The target was formamidopyrimidine-DNA glycosylase (MutM) from Thermomicrobium roseum.

Target sequence: PELPEVETIRRTLAPVLIGALVIGALRGEHPEDILLDPWPVFARRVRRHRIVALERRGKYLAARFEDGDRLVIHLGMTGELRLSHPATAPGKHCHLALVLRSLRPLPPSLVDQRQRFLLRYLDIRRFGRIALLDQAGWETFTARLGPEPLDPTLDPRALWSRLRERRTAIKAALLDQALLAGIGNIYADEALFQARLHPARRCQTLSLDEVERLLVALRTVLSAAIENAGTTIRDYRDGQGRAGSFQSRLQVYGKPAGTPCPRCGTGLARIRIAGRSSVFCPRCQPLH

Starting nanobody, numbered sequentially along the chain: EVQLVESGGGLVQPGGSLRLSCAASGFTFSDSTMGWFRQAPGQEREFVAVINNSGKSDQYSDSAEGRFTISRDNAKNTVYLQMNSLKPEDTGVYFCARGFWEDKESGMDVWGQGTQVTVSS

In silico complex, binder last:
């Protein structure tokens, strides 16, 4: 999950989670692979916390409690948050669950007679991480992240100034969460295609106009992905268990070399940047 | 304070094998995702392999899949890369890296100094 998937999860969980009281936690298969805290510490610390907001920073989801503590979740590659009725079996790869009580009516398919439901964390590959952070810990953590690409106050000149100091390929820079938070392989390729920039272009060679174009492209692609509930290649699901639909709108990501460019018909090319496959149109995205 | 020290590099013939080691200190090793990256001359550093904190799950680059195996020993604070069927294009400096809260492909925050691997006849 990249920014659009995490934002979609936030939006689809928020109506259910905000206002709910955490009354306990249940162990799953391998909570120690997911939690930064030992299980007994985690289970004690989450109890009796009311969720007052569901926030996102880059690829990180944060449930903020009344007292300012946050449950911070990074989904890795295959992490899933799933709402379930307490009687529903956990399924494979469930590593932990929160037991929550809602203060408002929810469908009987989701809640028991006492208005209890579960938020389960499932992760096939267990690269996701979950931690409890106080406000100071959250501030320290987020200070390492770059600005939000969808923040309308992000100045293209400031981004350009940071890029001028780098000799790496622009795609490698877009993947750096300290430069811009929340961009991964899918949306880097899509944004570079839309901005007509070769993924191997060296950051220091980009003009201000090109950076401005890139930032517009990033915002356009990310917003469209959120409007289409994110991209599902294999595993991503939103807070209601539904697949995203943006995969049908992808222009270059994941396409085989030789696939006709949707803009000009030239065969798409594939190269490696920072160990990852990059797909681009050599005509639309010239290197020079 | 926080240190990653790679070893096990060297000169090897095509088709040969090497095992790289990375000794970690100064942090809680078992809390961290660990990865291997490499850099050929004139090239960017590129992803090779990543392993989660328990060692139960791993992922490889397309070029490493099927030939390389990442593993870890949390009791010894060490991560390994077993490299088999080596090719000249595998030549480069191999870096060990620690990820904690970041995307495993781009979120490494501590790097070792690297160990040279040279594959030539």
């Amino acid at each position: 999950p990249e920014l659009p998937e995490v934002e979609t999860i936030r939006r689809t969980l928020a109506p259910v989670l905000i206002g709910a009281l955490v009354i306990g936690a249940l162990r799953g298969e391998h909570p120690e692979d997911i939690l930064l805290d030992p299980w007994p510490v985690f289970a004690r610390r989450v109890r009796r916390h009311r969720i007052v907001a569901l926030e996102r920073r880059g690829k990180y989801l944060a449930a903020r409690f009344e007292d300012g503590d946050r449950l911070v979740i990074h989904l890795g590659m295959t992490g899933e948050l799933r709402l379930s009725h307490p009687a529903t079996a956990p399924g494979k790869h469930c590593h932990l669950a929160l037991v929550l009580r809602s203060l408002r009516p929810l469908p009987p398919s989701l809640v028991d007679q006492r208005q209890r439901f579960l938020l389960r964390y499932l992760d096939i590959r267990r690269f996701g991480r979950i931690a409890l952070l106080d406000q100071a810990g959250w501030e320290t953590f987020t200070a390492r992240l770059g600005p939000e690409p969808l923040d309308p106050t992000l100045d293209p000149r400031a981004l350009w100034s940071r890029l001028r100091e780098r000799r790496t390929a622009i795609k490698a820079a877009l993947l750096d969460q300290a430069l811009l938070a929340g961009i991964g392989n899918i949306y880097a390729d899509e944004a570079l295609f839309q901005a007509r920039l070769h993924p191997a272009r060296r950051c220091q060679t980009l003009s201000l106009d090109e950076v401005e174009r890139l930032l517009v492209a990033l915002r356009t692609v990310l917003s469209a992905a959120i409007e289409n509930a994110g991209t599902t290649i294999r595993d991503y699901r939103d807070g209601q268990g539904r697949a995203g639909s943006f995969q049908s709108r992808l222009q270059v990501y994941g396409k085989p070399a030789g696939t006709p460019c949707p803009r000009c018909g030239t065969g798409l090319a594939r190269i490696r940047i920072a160990g990852r496959s990059s797909v681009f149109c050599p005509r639309c995205q010239p290197l020079h | 304070e926080v240190q990653l020290v790679e070893s096990g590099g060297g000169l090897v013939q095509p088709g040969g094998s090497l095992r790289l080691s990375c000794a970690a200190s100064g942090f809680t090793f078992s809390d961290s995702t660990m990865g291997w990256f490499r850099q050929a001359p004139g090239q960017e550093r590129e992803f090779v392999a990543v392993i989660n904190n328990s060692g139960k799950s791993d992922q490889y680059s397309d070029s490493a899949e099927g030939r390389f195996t990442i593993s870890r020993d949390n009791a010894k604070n060490t991560v390994y890369l077993q490299m088999n069927s080596l090719k000249p294009e595998d030549t480069g400096v191999y870096f060990c890296a620690r990820g904690f809260w970041e995307d495993k492909e781009s979120g490494m925050d501590v790097w070792g100094q690297g160990t040279q691997v040279t594959v030539s006849s």

All structures and binding effects described here came from computation, not measurement.

## Design 1: K56M

K56M replaced a CDR2 lysine that lay against target R126. This variant was predicted to bind about as well as the starting nanobody, which remained the template for further mutations. Methionine touched the same arginine, suggesting that removing a positive charge here was not enough to help.

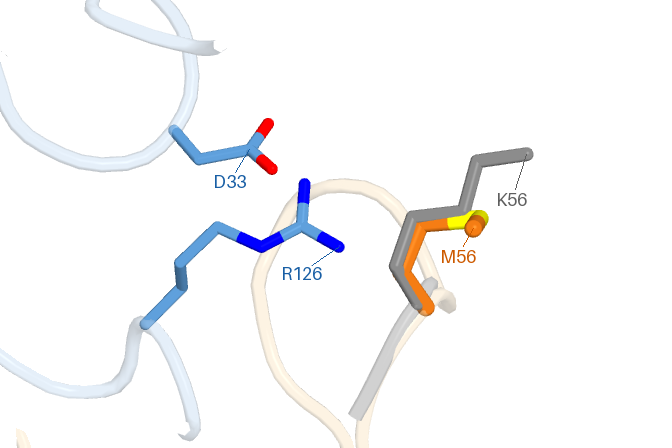
K56M beside target D33 and R126, with the old side chain gray, the new one orange and target residues blue. In every panel, a dashed line is a polar contact in that particular model; a bond that most other predictions lack is treated as absent in the text.

## Design 2: Q59V

Q59V shortened a CDR2 side chain that rested on target M77. The computed consequence was poorer binding, and the mutation was dropped. The complex could not be modelled reliably, so no new contacts explained the loss.

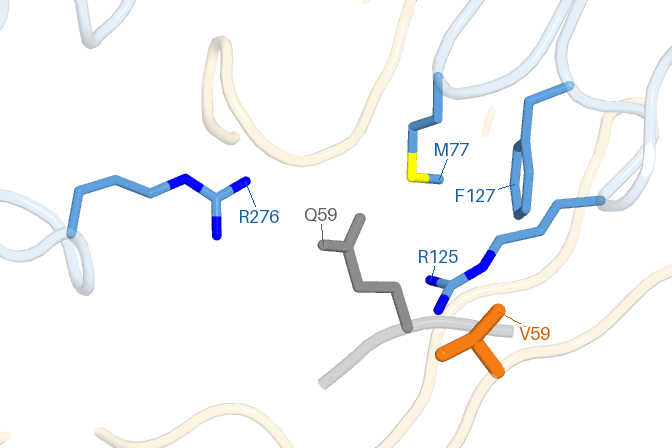
Q59V with target M77, R125, F127 and R276.

## Design 3: K56W

K56W exchanged the lysine beside target R126 for tryptophan. With this mutation, the complex was predicted to form more readily, and the design became the template. Tryptophan spread across target I124, R125 and R126, so its broad ring probably covered this loop better than lysine or methionine could. Elsewhere, binder D109 gained a salt bridge to target R144.

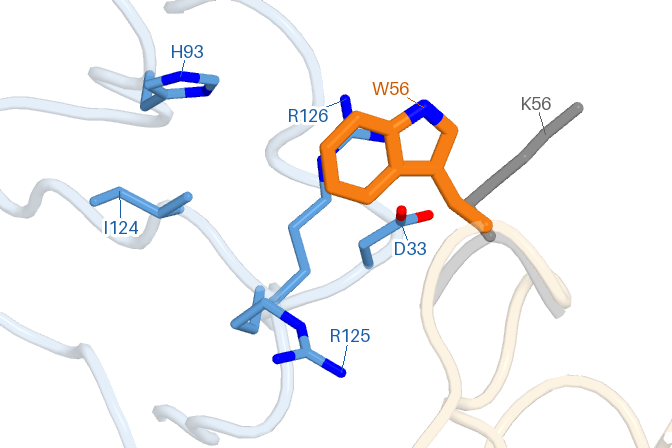
K56W with target D33, H93, I124, R125 and R126.

## Design 4: N52D, Q59I and F100M

In CDR2, N52D replaced an asparagine that hydrogen-bonded to the backbone of target R126 and touched F127, while Q59I altered the neighbor of target M77. In CDR3, F100M removed a ring lying on target L36. There was reason to expect much weaker binding, so the template was kept. No dependable pose emerged, and the loss could not be assigned to one mutation.

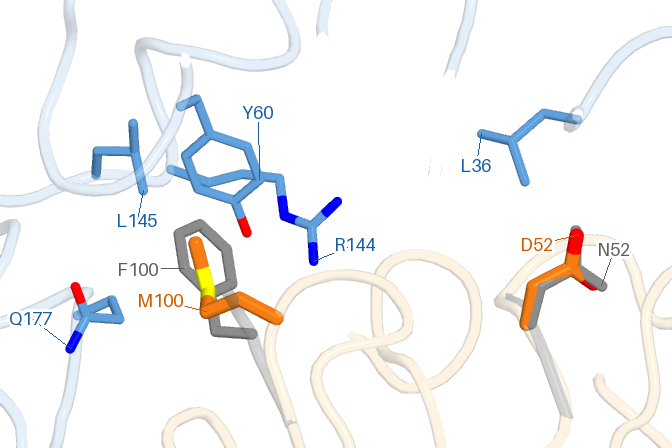
F100M and N52D, with the old binder overlaid on the new pose, near target L36, Y60, R144, L145 and Q177.

## Design 5: N52D and N53H

N52D, beside target R126 and F127, was paired with N53H, which replaced a CDR2 residue hydrogen-bonded to the backbone of target E32 and D33. Against this target, the variant was modelled as a far worse binder than the template and was set aside. Its placement was too uncertain to show why.

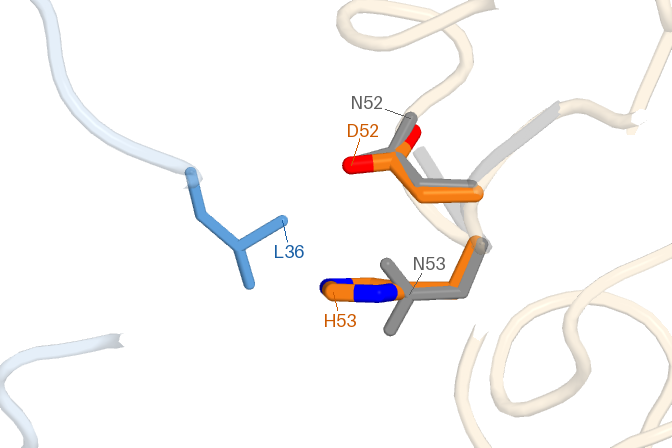
N52D and N53H near target L36, with the old binder overlaid on the new pose.

## Design 6: N52E and D58Y

N52E put a longer acidic side chain at the position facing target R126 and F127. D58Y changed a CDR2 residue whose backbone hydrogen-bonded to target R125. This variant was predicted to be a much weaker binder than the template and was discarded. It too lacked a reliable pose. Every design with an acid at binder position 52 had fared badly, hinting that negative charge was poorly tolerated there, though none tested it alone.

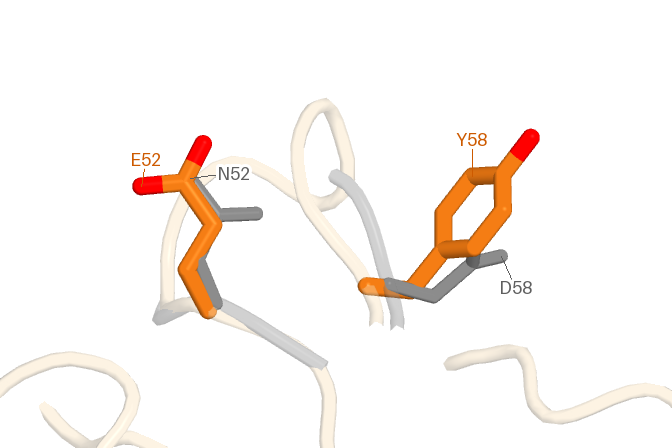
N52E and D58Y, with the old binder overlaid on the new pose and no target residue close enough to draw.

## Design 7: S32Y, N52T and D103I

S32Y enlarged a CDR1 residue that grazed target R129, and N52T replaced the asparagine at target R126 and F127. D103I removed a CDR3 aspartate that formed a salt bridge with target K59. The predicted consequence was a large improvement in binding, and all three mutations entered the template.

Binder I103 settled against target M77 and F127, a nonpolar patch well suited to isoleucine. Binder T52 still touched target F127 but lost the hydrogen bond, while binder Y32 only brushed target R129. Binder T33 gained a hydrogen bond to target R129, and binder E46 a salt bridge to target R272. The added hydrophobic packing was a plausible cause, but no mutation was tested separately.

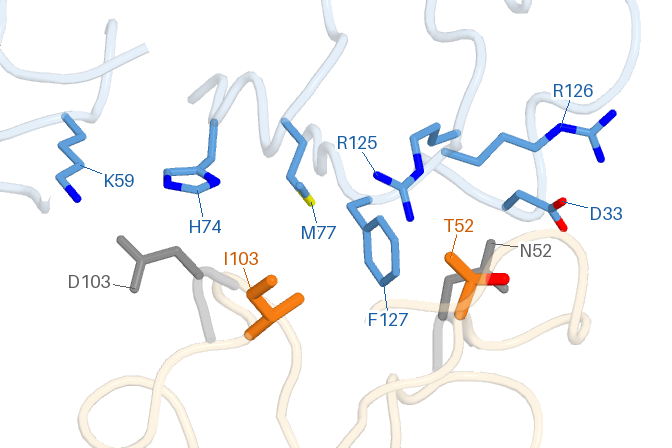
N52T and D103I with target residues including K59, M77, R126 and F127.

## Design 8: T33V

T33V replaced the CDR1 threonine that hydrogen-bonded to target R129. After this mutation, the complex was expected to form about as readily, and the template stood. Valine, similar in shape but lacking a hydroxyl, made only faint contact with that arginine. Binder N53 hydrogen-bonded to it instead, which may have compensated.

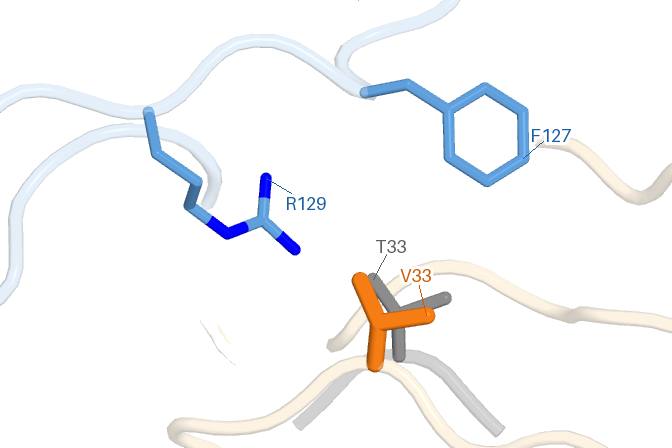
T33V with target F127 and R129.

## Design 9: Y32S, V50T and T52N

Y32S restored serine at a position that skimmed target R129. V50T and T52N changed two CDR2 residues resting on target F127. The calculations gave reason to expect far weaker binding, and the template was retained. No trustworthy pose was available to explain this. Because binder S32 and N52 had been tolerated earlier, suspicion fell on the polar hydroxyl added at position 50, although the restored residues might instead have been incompatible with binder I103.

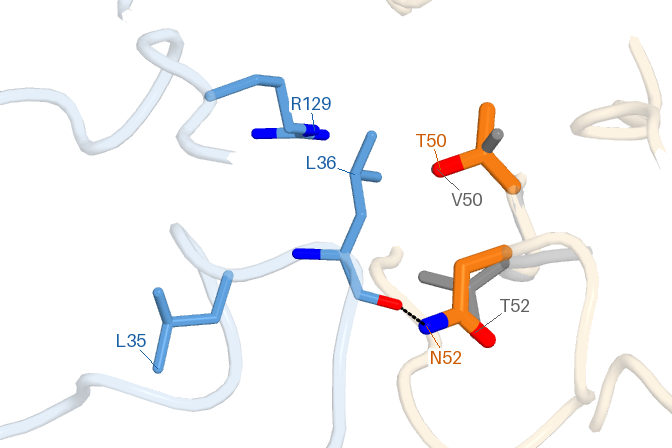
T52N and V50T, with the old binder overlaid on the new pose, near target L35, L36 and R129.

## Design 10: K104R

K104R changed a CDR3 lysine that sat near the positive charges of target K59 and R276, touching the latter. For this target, the variant was predicted to be about as good a binder as the template and was not adopted. Arginine remained close to target R276, so the repulsion presumably persisted.

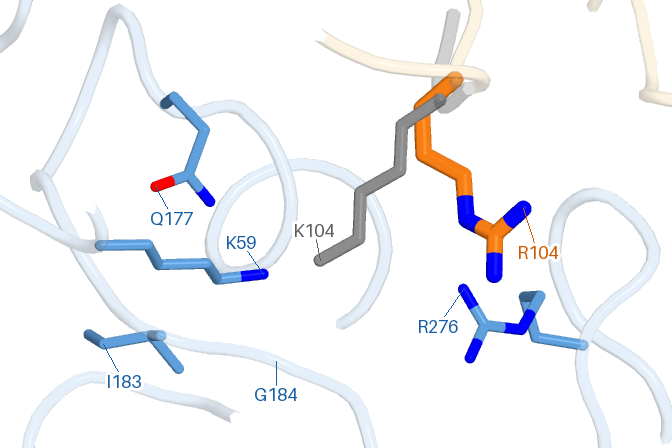
K104R with target K59, Q177, I183, G184 and R276.

## Design 11: K104N

K104N replaced the same lysine, near target K59 and R276, with a shorter, neutral residue. This variant was computed to be a much stronger binder than the template and took its place. Asparagine scarcely reached target L175, so the benefit probably came from relieving charge repulsion rather than from contacts of its own. Binder F47 also regained a backbone hydrogen bond with target A274.

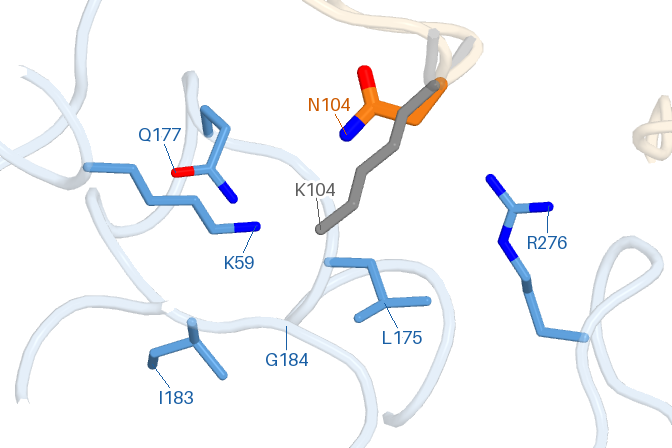
K104N with target residues including K59, L175 and R276.

## Design 12: S106Q

S106Q lengthened a CDR3 side chain lying against target D176. The modelled consequence was slightly poorer binding, so serine stayed. Glutamine kept that contact, but binder N53 lost its contacts with target E32, D33 and R129. Any cost may therefore have been indirect.

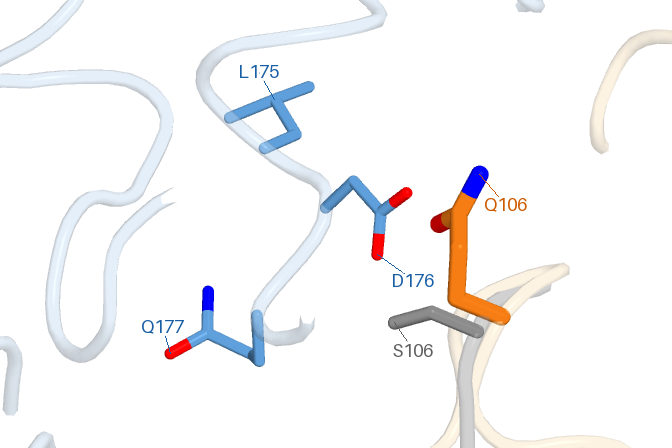
S106Q with target L175, D176 and Q177.

## Design 13: W56E

W56E removed the tryptophan that, in this template, covered target R125 and R126 and hydrogen-bonded to the backbone of target I124. With glutamate there, the complex was predicted to form less readily, and tryptophan was kept. Glutamate made a salt bridge and a backbone hydrogen bond to target R126, but these apparently could not replace the ring's broad contact with the loop.

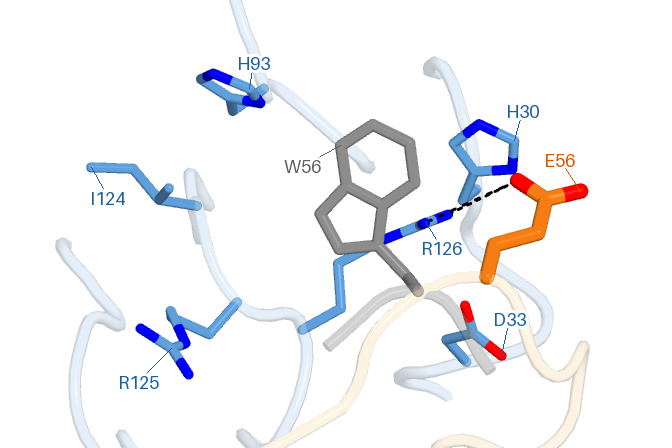
W56E with target residues including H93, I124, R125 and R126.

## Design 14: W101M and N104D

W101M replaced a CDR3 tryptophan nestled among target Y60, V72, H74, R129, A131 and F141. N104D added negative charge at a residue that lightly touched target L175. There was reason to expect the pair to weaken binding greatly, and neither was carried forward.

Methionine reached all the same pocket residues, plus target L36, while aspartate only grazed target K59, L175 and R276. Elsewhere, losses included the salt bridge from binder E44 to target R202. A thin, flexible methionine may have filled the pocket less well than tryptophan, but the two mutations' effects could not be separated.

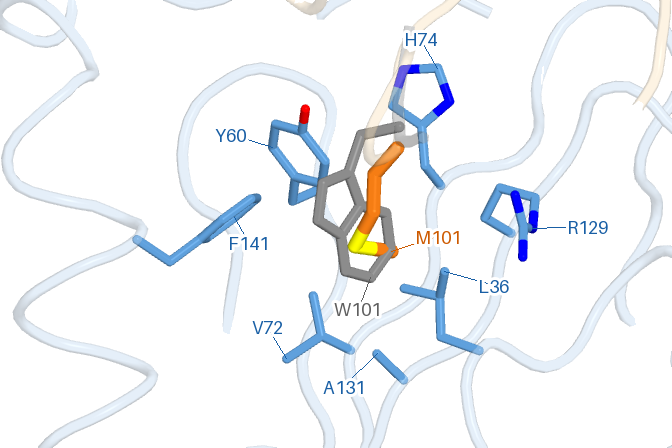
W101M with target L36, Y60, V72, H74, R129, A131 and F141.

## What the predictions favored

Design 11 was the best overall, with far better predicted binding than the start. It carried S32Y, N52T, K56W, D103I and K104N.

Its sequence: EVQLVESGGGLVQPGGSLRLSCAASGFTFSDYTMGWFRQAPGQEREFVAVITNSGWSDQYSDSAEGRFTISRDNAKNTVYLQMNSLKPEDTGVYFCARGFWEINESGMDVWGQGTQVTVSS

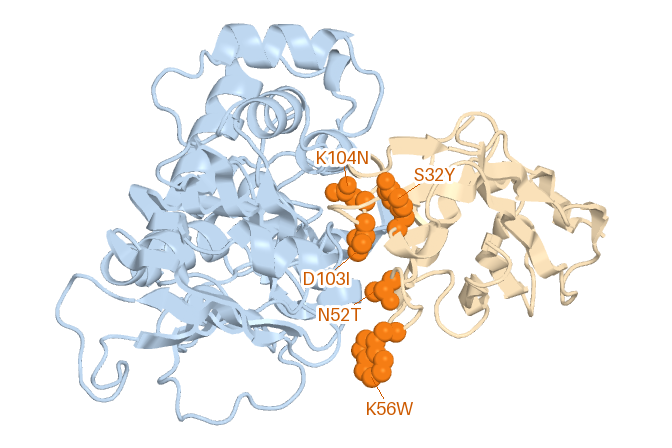
The whole final complex, with the target pale blue, the binder pale orange and side chains that differ from the start as orange spheres.

The predictions favored broad packing from CDR2 and CDR3. Binder W56 covered the target loop from I124 to R126, binder V50, T52 and I103 gathered around target F127, and binder W101 filled the pocket lined by target Y60, V72 and F141. Polar contacts supported this core: binder N53 and S54 met target E32 and D33, binder S57 through Q59 held target R125, and framework E44 paired with target R202.

On the binder, the favored choices were a large aromatic at 56, a small neutral residue at 104, glutamine over valine at 59 and, slightly, serine over glutamine at 106. Evidence from combined mutations also supported valine at 50, threonine at 52, tryptophan at 101 and isoleucine at 103. The predictions argued against positive charge at 104, against trading the ring at 56 for a salt bridge and, more tentatively, against an acid at 52.